Engineer: The target is a thiamine-binding protein domain-containing protein from Sulfolobaceae.

Target sequence: MSSSYTTQKFFAIGKIDTLDVPEEVTLTGDHRHISGAVDEAIDRLKEFLRREGMKGKFTARIEVFVKDEENSNLVESIKTRISI

Starting nanobody, numbered sequentially like the target: QVQLVESGGGLVQAGGSLRLSCAASERISDRWAMGWFRQAPGKEREFVAAILGNGVRTDYADSVKGRFTISRDNNKNTISLQMNSLKPEDTAVYYCAASDEGIMSRRERYYNHWGQGTQVTVSS

This is the structural model for those sequences.
């Protein structure tokens, strides 16, 4: 990663990338580290799935952005599995 | 309780433009999602456009893509919908909506704050 970490503000956008799940996009708050944004995205996607009454294993896509003054730049794109 | 108030509706000829605004009674967090829905007489309310509170992602209904632009004003409690190339089928009451859970969706059930609506009428 570059020295652009001067902001120390990361956020994530998460969605479930499984055909039977409605395509909703979940926005996290700001985090100092990429891992914090990812963890919040996963937690919020799990909460969404539980509210929809879904069970089983799902594929999530999580995009992490860094805030650099007035811009947000994609720094990670993560595909992970979550279980409810 | 956040309250949302739409403005900018009115009567316009086909091919014309309008800009709708939605003012919130308090600052809306960057973690929220905002949207516009519309309802024509005798029809169900339908999705028009949505934006994540930090502005990083937008979504549009196919019927308005390329003609409408949703935006959020920095440092203000306002989102806007610029509507260009208006058609008679765009005639509807337009509603501003917000998700304080930050869920941007085309489905209205995920928005828990709603405005009263503003009428847009497009004459042929």
């Amino acid at each position: 990663m570059s020295s652009s970490y001067t902001t120390q503000k990361f956020f994530a956008i998460g969605k479930i990338d499984t055909l039977d799940v409605p395509e909703e996009v979940t926005l996290t708050g700001d985090h100092r580290h990429i891992s914090g944004a990812v963890d919040e995205a996963i937690d919020r996607l799990k909460e969404f799935l539980r509210r929809e009454g879904m069970k089983g294993k799902f594929t999530a896509r999580i995009e992490v952005f860094v805030k650099d003054e007035e811009n947000s730049n994609l720094v990670e794109s993560i595909k992970t599995r979550i279980s409810i | 309780q956040v309250q949302l108030v739409e403005s900018g509706g009115g009567l316009v000829q086909a091919g014309g433009s309008l800009r709708l605004s939605c003012a919130a009674s308090e600052r809306i967090s960057d973690r929220w999602a905002m949207g516009w829905f519309r309802q024509a007489p005798g029809k169900e309310r339908e999705f028009v456009a949505a934006i994540l509170g930090n502005g990083v992602r937008t979504d549009y209904a196919d019927s308005v893509k390329g003609r409408f632009t949703i935006s959020r004003d920095n440092n203000k409690n306002t989102i806007s919908l610029q509507m260009n190339s208006l058609k008679p089928e765009d005639t509807a009451v337009y509603y501003c909506a917000a998700s304080d859970e930050g869920i941007m969706s085309r489905r209205e059930r995920y928005y828990n704050h709603w405005g009263q609506g503003t009428q847009v009428t497009v004459s042929s």

Analyst: All structures and binding outcomes here are computed predictions, not measurements.

Engineer: Tell me what G53S, I103F and Y110N together do to affinity.

Analyst: They lower predicted affinity. Binder Tyr110 lies against target Glu24, Phe48 and Glu52 and hydrogen-bonds to Glu52, whereas the shorter Asn110 hardly reaches them. Binder residue 103 moves from target Glu24 to Thr26 and Phe48, and Ser53 finds no lasting contact. Losing the tyrosine may matter, but no swap is isolated.

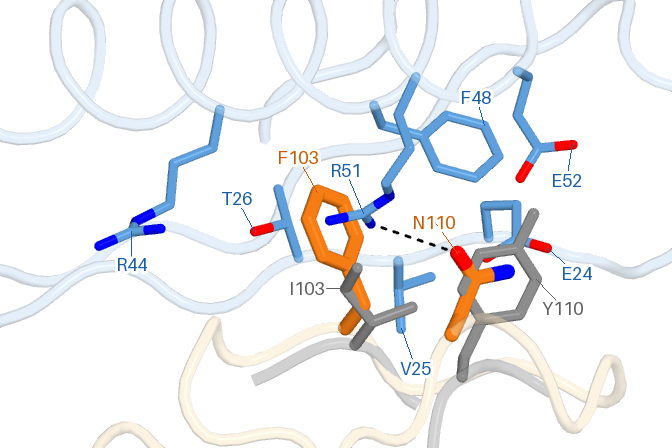
I103F and Y110N near target Glu24, Phe48 and Glu52, with old side chains gray, new ones orange and target residues blue. Here and below, any dashes link polar atoms that lie close in one sampled model; the description keeps to bonds found in a majority of the models.

Engineer: Is the I103L, R107K variant likely to gain or lose affinity?

Analyst: Neither; predicted affinity holds. Binder residue 103 trades target Glu24 for Phe48, while residue 107 trades contact with target Pro22 for a salt bridge to Glu24. The starting design remains the current lead.

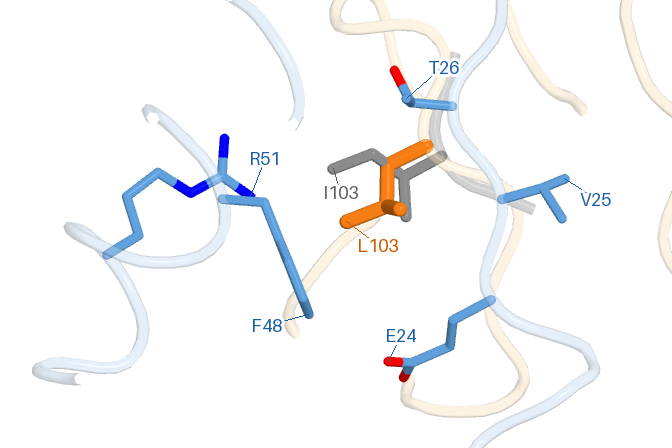
I103L near target Glu24 and Phe48.

Engineer: If we introduce R107G, should the binder improve?

Analyst: No, expect no meaningful change. Glycine gives up binder Arg107's contact with target Pro22, which suggests that contact is worth little here. The swap isn't kept.

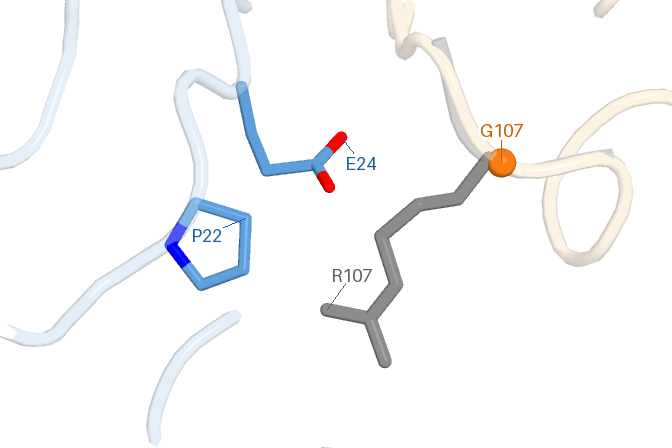
R107G near target Pro22 and Glu24.

Engineer: State whether D30L with Y110N is favourable for binding.

Analyst: Unfavourable, as modelled. Leucine removes binder Asp30's salt bridge to target Lys67, and Asn110 again loses the tyrosine's packing and hydrogen bond. Binder Arg107 gains a bridge to target Glu52, apparently too little to compensate.

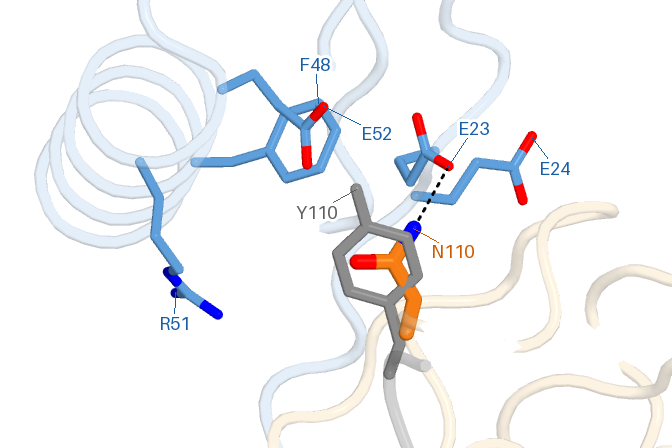
Y110N near target Glu23, Glu24, Phe48 and Glu52.

Engineer: What do R31N, G102N and Y110R do to affinity?

Analyst: They raise predicted affinity, and this becomes the current lead. Binder Arg110 gives up the ring's contact with target Phe48 but forms salt bridges to Glu24 and Glu52, as binder Arg107 now does too. Positive charge plausibly suits this acidic pair, despite target Arg51 nearby.

Binder Asn102 keeps the backbone hydrogen bond to target Leu27 and adds packing there. Binder Asn31 also meets Leu27, giving up arginine's contacts with target Thr28, Gly29 and Glu40 but escaping possible repulsion from Arg44. Binder Asp30 loses its bridge. This trial alone can't divide the credit.

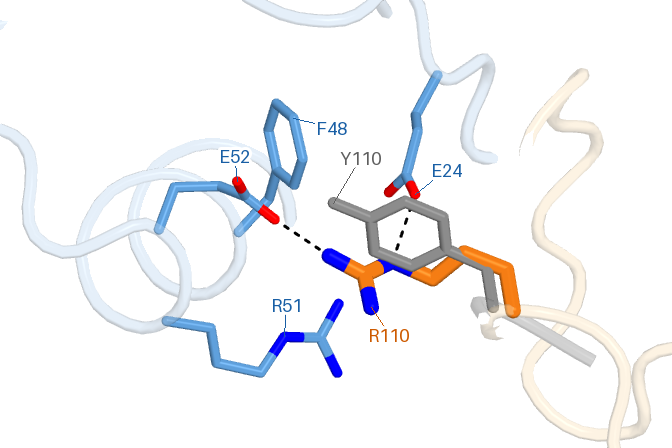
Y110R near target Glu24, Phe48, Arg51 and Glu52.

Engineer: Assess whether R110F is likely to gain or lose affinity.

Analyst: It is predicted to lose affinity. Binder Phe110 rests against target Glu24 and Phe48 but cannot form arginine's bridges to Glu24 and Glu52. Charge pairing seems more valuable here than aromatic packing.

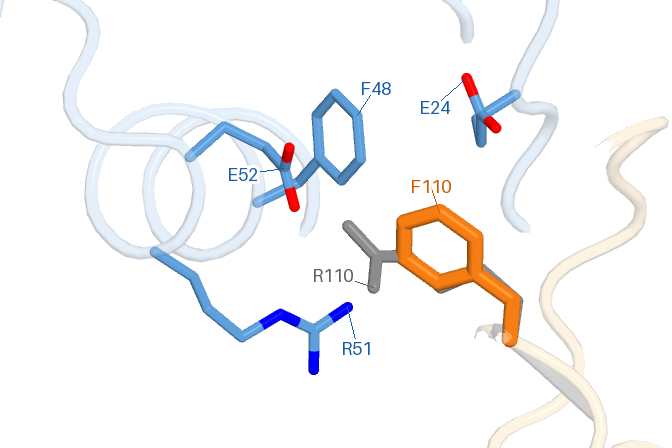
R110F near target Glu24, Phe48 and Glu52.

Engineer: Should we expect V56I with R109K to improve the binder?

Analyst: Yes, improvement is expected, and both join the current lead. Binder residue 56 shifts from target Phe11 to Phe65, and Lys109 preserves the bridge to target Glu52. Binder Asn31 and Leu52 lose touch with target Leu27 and Ile13, respectively. These contacts don't readily explain the gain.

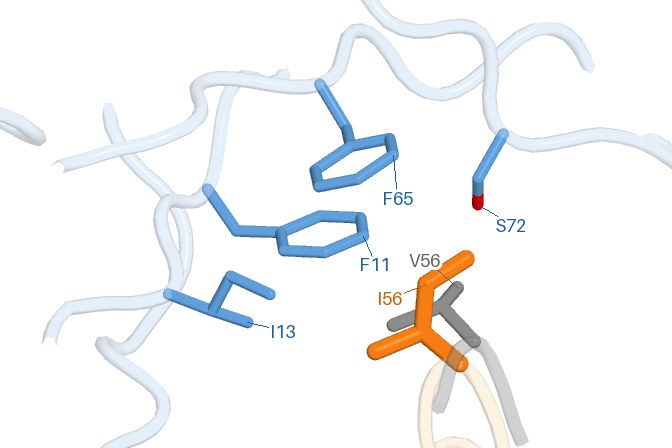
V56I near target Phe11, Ile13 and Phe65.

Engineer: Is I103F with R106Y favourable or unfavourable?

Analyst: Strongly unfavourable in the prediction. Binder Phe103 spreads beyond target Glu24 onto Val25, Thr26 and Phe48, while residue 106 stays peripheral. Elsewhere, binder Asn54 loses target Phe11 and Leu27, and binder Glu101 loses its backbone hydrogen bond to target Arg44. The added bulk may gain local contact by unseating other parts of the interface.

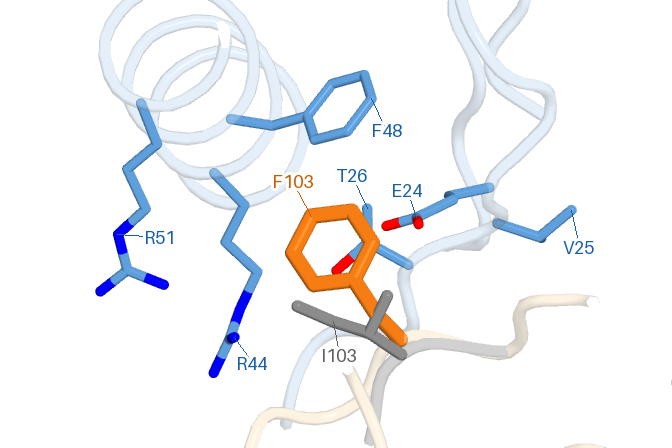
I103F near target Glu24, Val25, Thr26 and Phe48.

Engineer: Tell me what R110Y does to affinity.

Analyst: It lowers predicted affinity. The restored binder tyrosine contacts target Glu24 and Phe48 and hydrogen-bonds to Glu52, but a neutral hydroxyl appears a poor substitute for arginine's salt bridges. This single reversal supports a real contribution from binder Arg110.

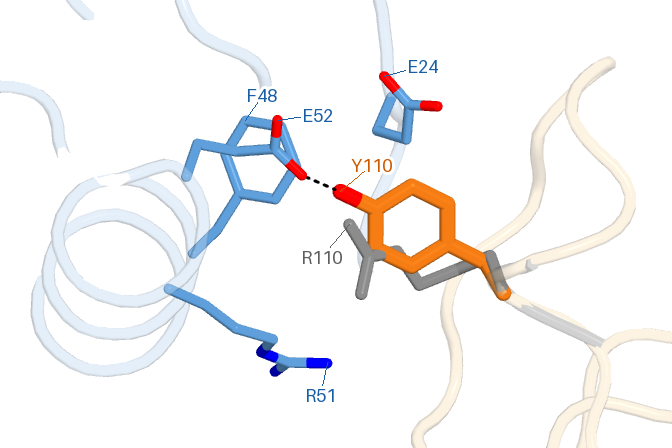
R110Y near target Glu24, Phe48 and Glu52.

Engineer: Is S105R with K109M likely to gain or lose affinity?

Analyst: A large loss is predicted, with no reliable placement of the binder. In the current lead, binder Ser105 hydrogen-bonds to target Glu24, and binder Lys109 pairs with target Glu52. Methionine removes a charge and arginine may crowd the serine's site, but the new contacts are unknown.

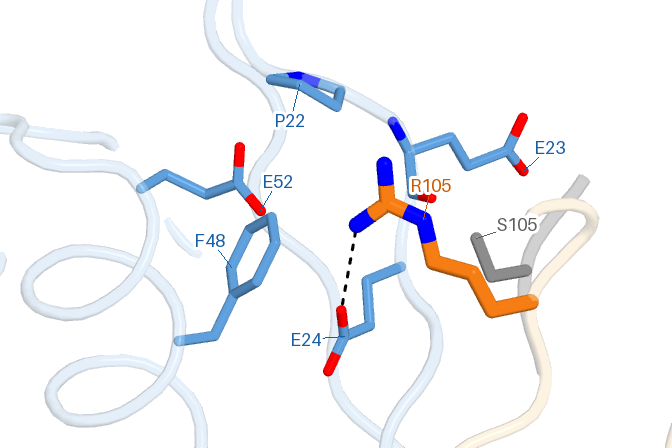
S105R near target Glu23, Glu24 and Glu52.

Engineer: If we introduce R107I, should the binder improve?

Analyst: No, expect a steep decline. Binder Ile107 still touches target Pro22 but loses the bridges to Glu24 and Glu52. Arg107 lacks those bridges in the starting binder, which probably explains why glycine is tolerated there. A position's importance can change as its neighbours change.

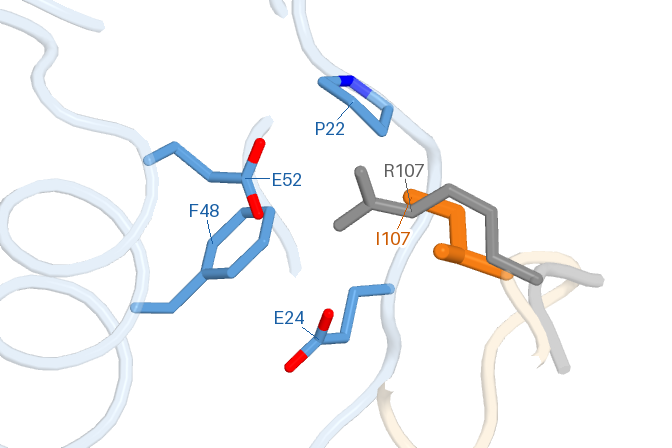
R107I near target Pro22, Glu24 and Glu52.

Engineer: State whether I56L with S105Q is favourable.

Analyst: It is predicted to be unfavourable. Binder Leu56 adds target Phe11 and Ile13 to its Phe65 contact, and binder Gln105 keeps the hydrogen bond to target Glu24. However, binder Arg107 loses its bridge to that glutamate, and binder Asn54 leaves target Phe11. Those indirect losses may outweigh the extra packing.

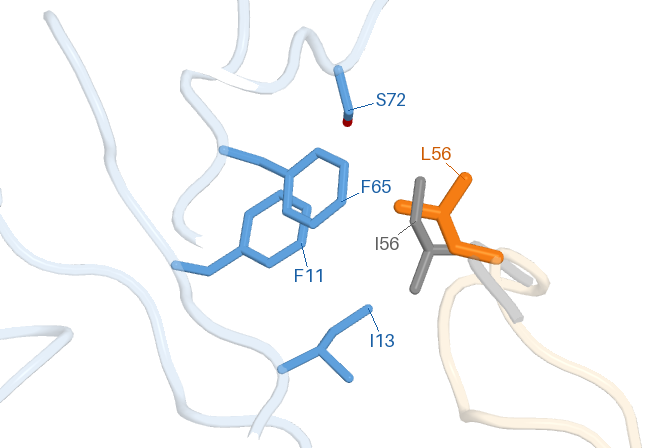
I56L near target Phe11, Ile13 and Phe65.

Engineer: What do G53V, S105K and K109L do to affinity?

Analyst: They sharply lower predicted affinity, and the binder's position becomes uncertain. Leucine cannot keep binder Lys109's bridge to target Glu52. Larger residues also replace binder Gly53, which grazes target Leu27, and binder Ser105, which bonds to target Glu24. Lost charge, crowding or both could be responsible.

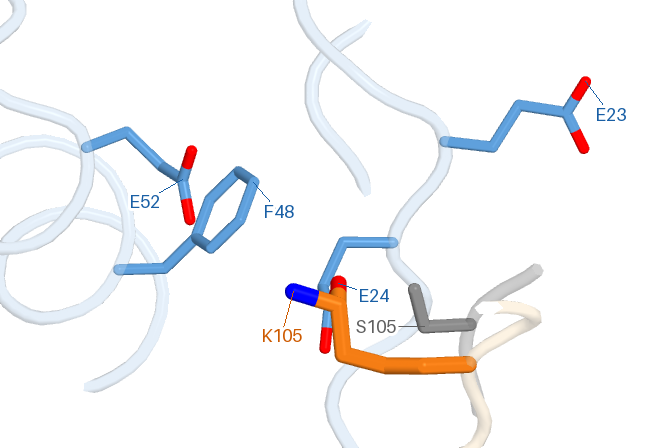
S105K near target Glu23, Glu24 and Glu52.

Engineer: Assess whether M104F with S105H gains or loses affinity.

Analyst: Expect a heavy loss, with no trustworthy bound arrangement. In the current lead, binder Met104 lies against target Val25, their backbones hydrogen-bonded, while binder Ser105 engages target Glu24. Rings may not fit where the chains run so close, though neither swap can be blamed alone.

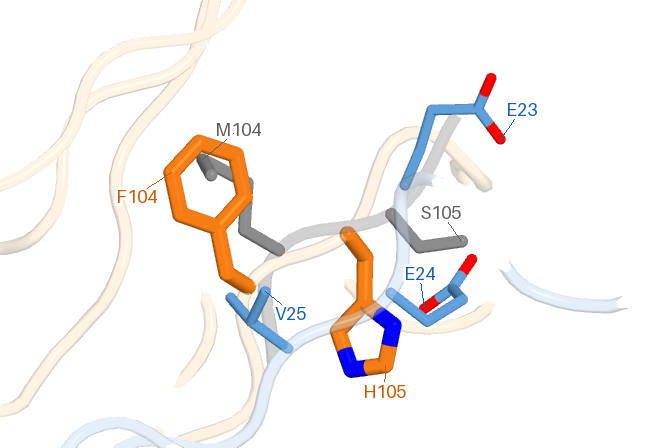
M104F and S105H near target Glu23, Glu24 and Val25.

Engineer: Should we expect improvement from L52S with R57Y?

Analyst: No, expect a large decline, with no dependable docking. In the current lead, binder Leu52 contacts target Leu27, and binder Arg57 lies on target Ile13 while pairing with Glu63. Serine offers less hydrophobic surface and tyrosine no positive charge, so both could undermine the CDR2 loop's hold.

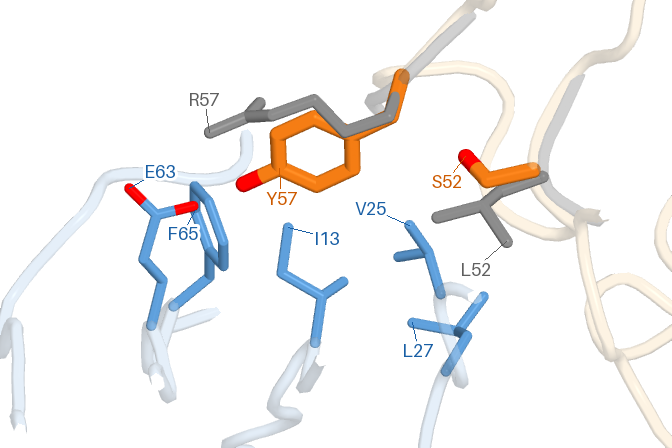
R57Y and L52S, overlaid on the earlier design's pose, near target Ile13, Leu27 and Glu63.

Engineer: Is N54R favourable or unfavourable for binding?

Analyst: Favourable, as modelled, and it joins the current lead. Binder Arg54 keeps contact with target Phe11, gives up Leu27 and forms a salt bridge to target Asp30. Binder Asn31 also regains target Leu27. Arginine probably suits this spot because its long chain can lie against a ring while its charged tip reaches an acid.

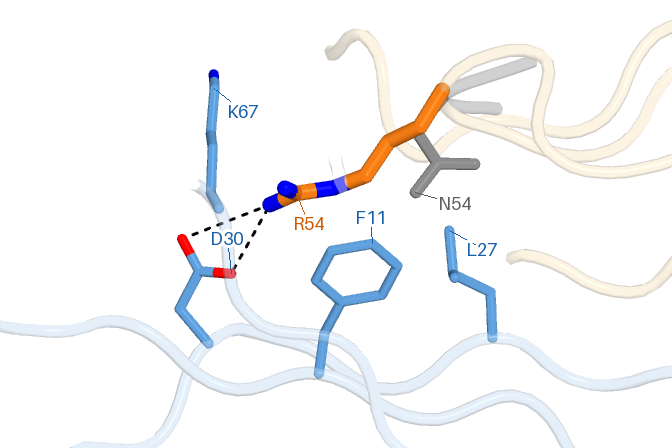
N54R near target Phe11, Leu27 and Asp30.

Engineer: Tell me what N102P does to affinity.

Analyst: It greatly lowers predicted affinity. Binder Pro102 retains the backbone hydrogen bond and packing with target Leu27 and adds a backbone bond to Thr26, so the contacts don't explain the drop. Proline's rigid ring might strain the CDR3 loop.

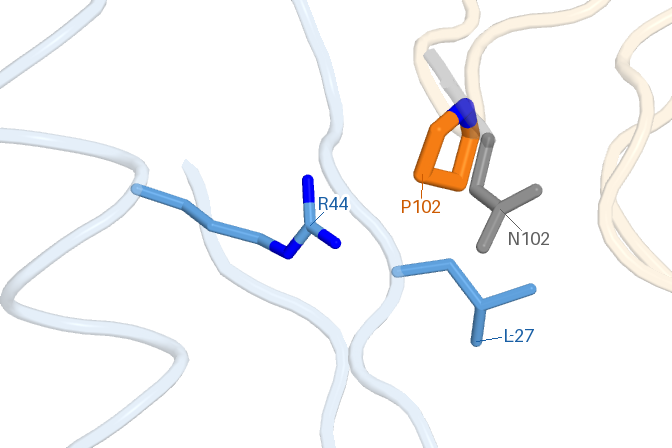
N102P near target Leu27 and Arg44.

Engineer: On the current lead, is R110Y likely to gain or lose affinity?

Analyst: It is predicted to lose a great deal. Binder Tyr110 touches target Glu24, Phe48, Arg51 and Glu52, hydrogen-bonding to the last, and binder Asn102 and Ser105 gain contacts too. Yet residue 110's salt bridges are gone, again suggesting that broader contact cannot replace its charge.

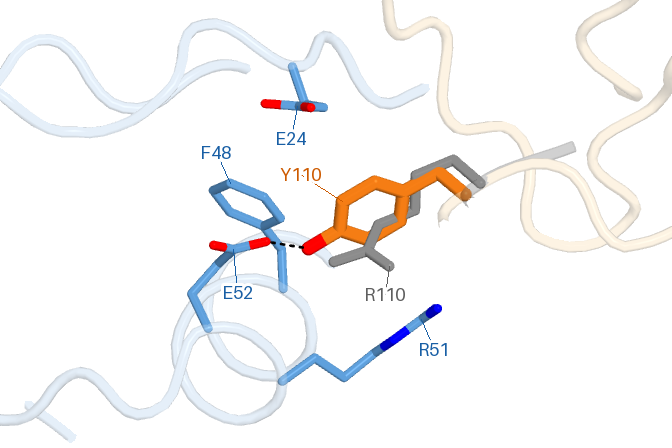
R110Y near target Glu24, Phe48, Arg51 and Glu52.

Engineer: If we introduce I56V, should the binder improve?

Analyst: No, expect no meaningful change, so isoleucine stays. Binder Val56 keeps target Phe65 and adds Phe11, and either branched side chain seems adequate. That hints that R109K contributes to the earlier gain alongside V56I, although no trial isolates it.

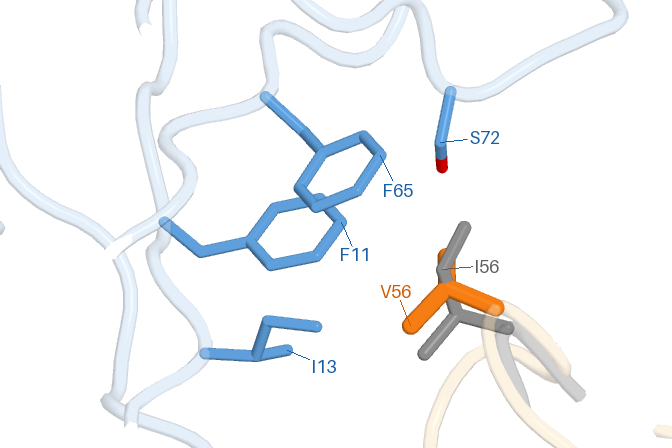
I56V near target Phe11, Ile13 and Phe65.

Engineer: Which design is best overall?

Analyst: The current lead, carrying R31N, N54R, V56I, G102N, R109K and Y110R. It is predicted to bind far better than the start, with a confidently modelled interface.

Final sequence: QVQLVESGGGLVQAGGSLRLSCAASERISDNWAMGWFRQAPGKEREFVAAILGRGIRTDYADSVKGRFTISRDNNKNTISLQMNSLKPEDTAVYYCAASDENIMSRREKRYNHWGQGTQVTVSS

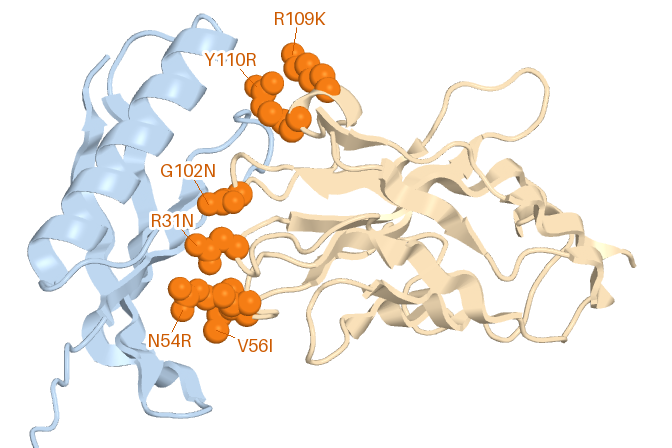
The final complex, with the target pale blue, the binder pale orange and side chains that differ from the start as orange spheres.

Engineer: What does this target want from a binder?

Analyst: The predictions favour positive side chains facing its acids. The clearest cases are binder Arg107 and Arg110 against target Glu24 and Glu52, and binder Arg54 against target Asp30. Keeping binder Arg57 for target Glu63, and a positive residue at binder position 109, also looks preferable, though that evidence comes from combined swaps.

They also favour aliphatic packing, with binder Leu52 on target Ile13, Val25 and Leu27, and isoleucine or valine at binder position 56 on target Phe65. In CDR3, binder Asn102 and Met104 pair backbones with target Leu27 and Val25, while binder Glu101 engages target Arg44 and Arg51.

On the binder, the predictions argue against proline at 102 and uncharged replacements at 107 or 110 once their bridges have formed. Every variant with phenylalanine at 103 or a larger residue at 105 also fares worse, always alongside other swaps, so the safer choice is to avoid adding bulk there.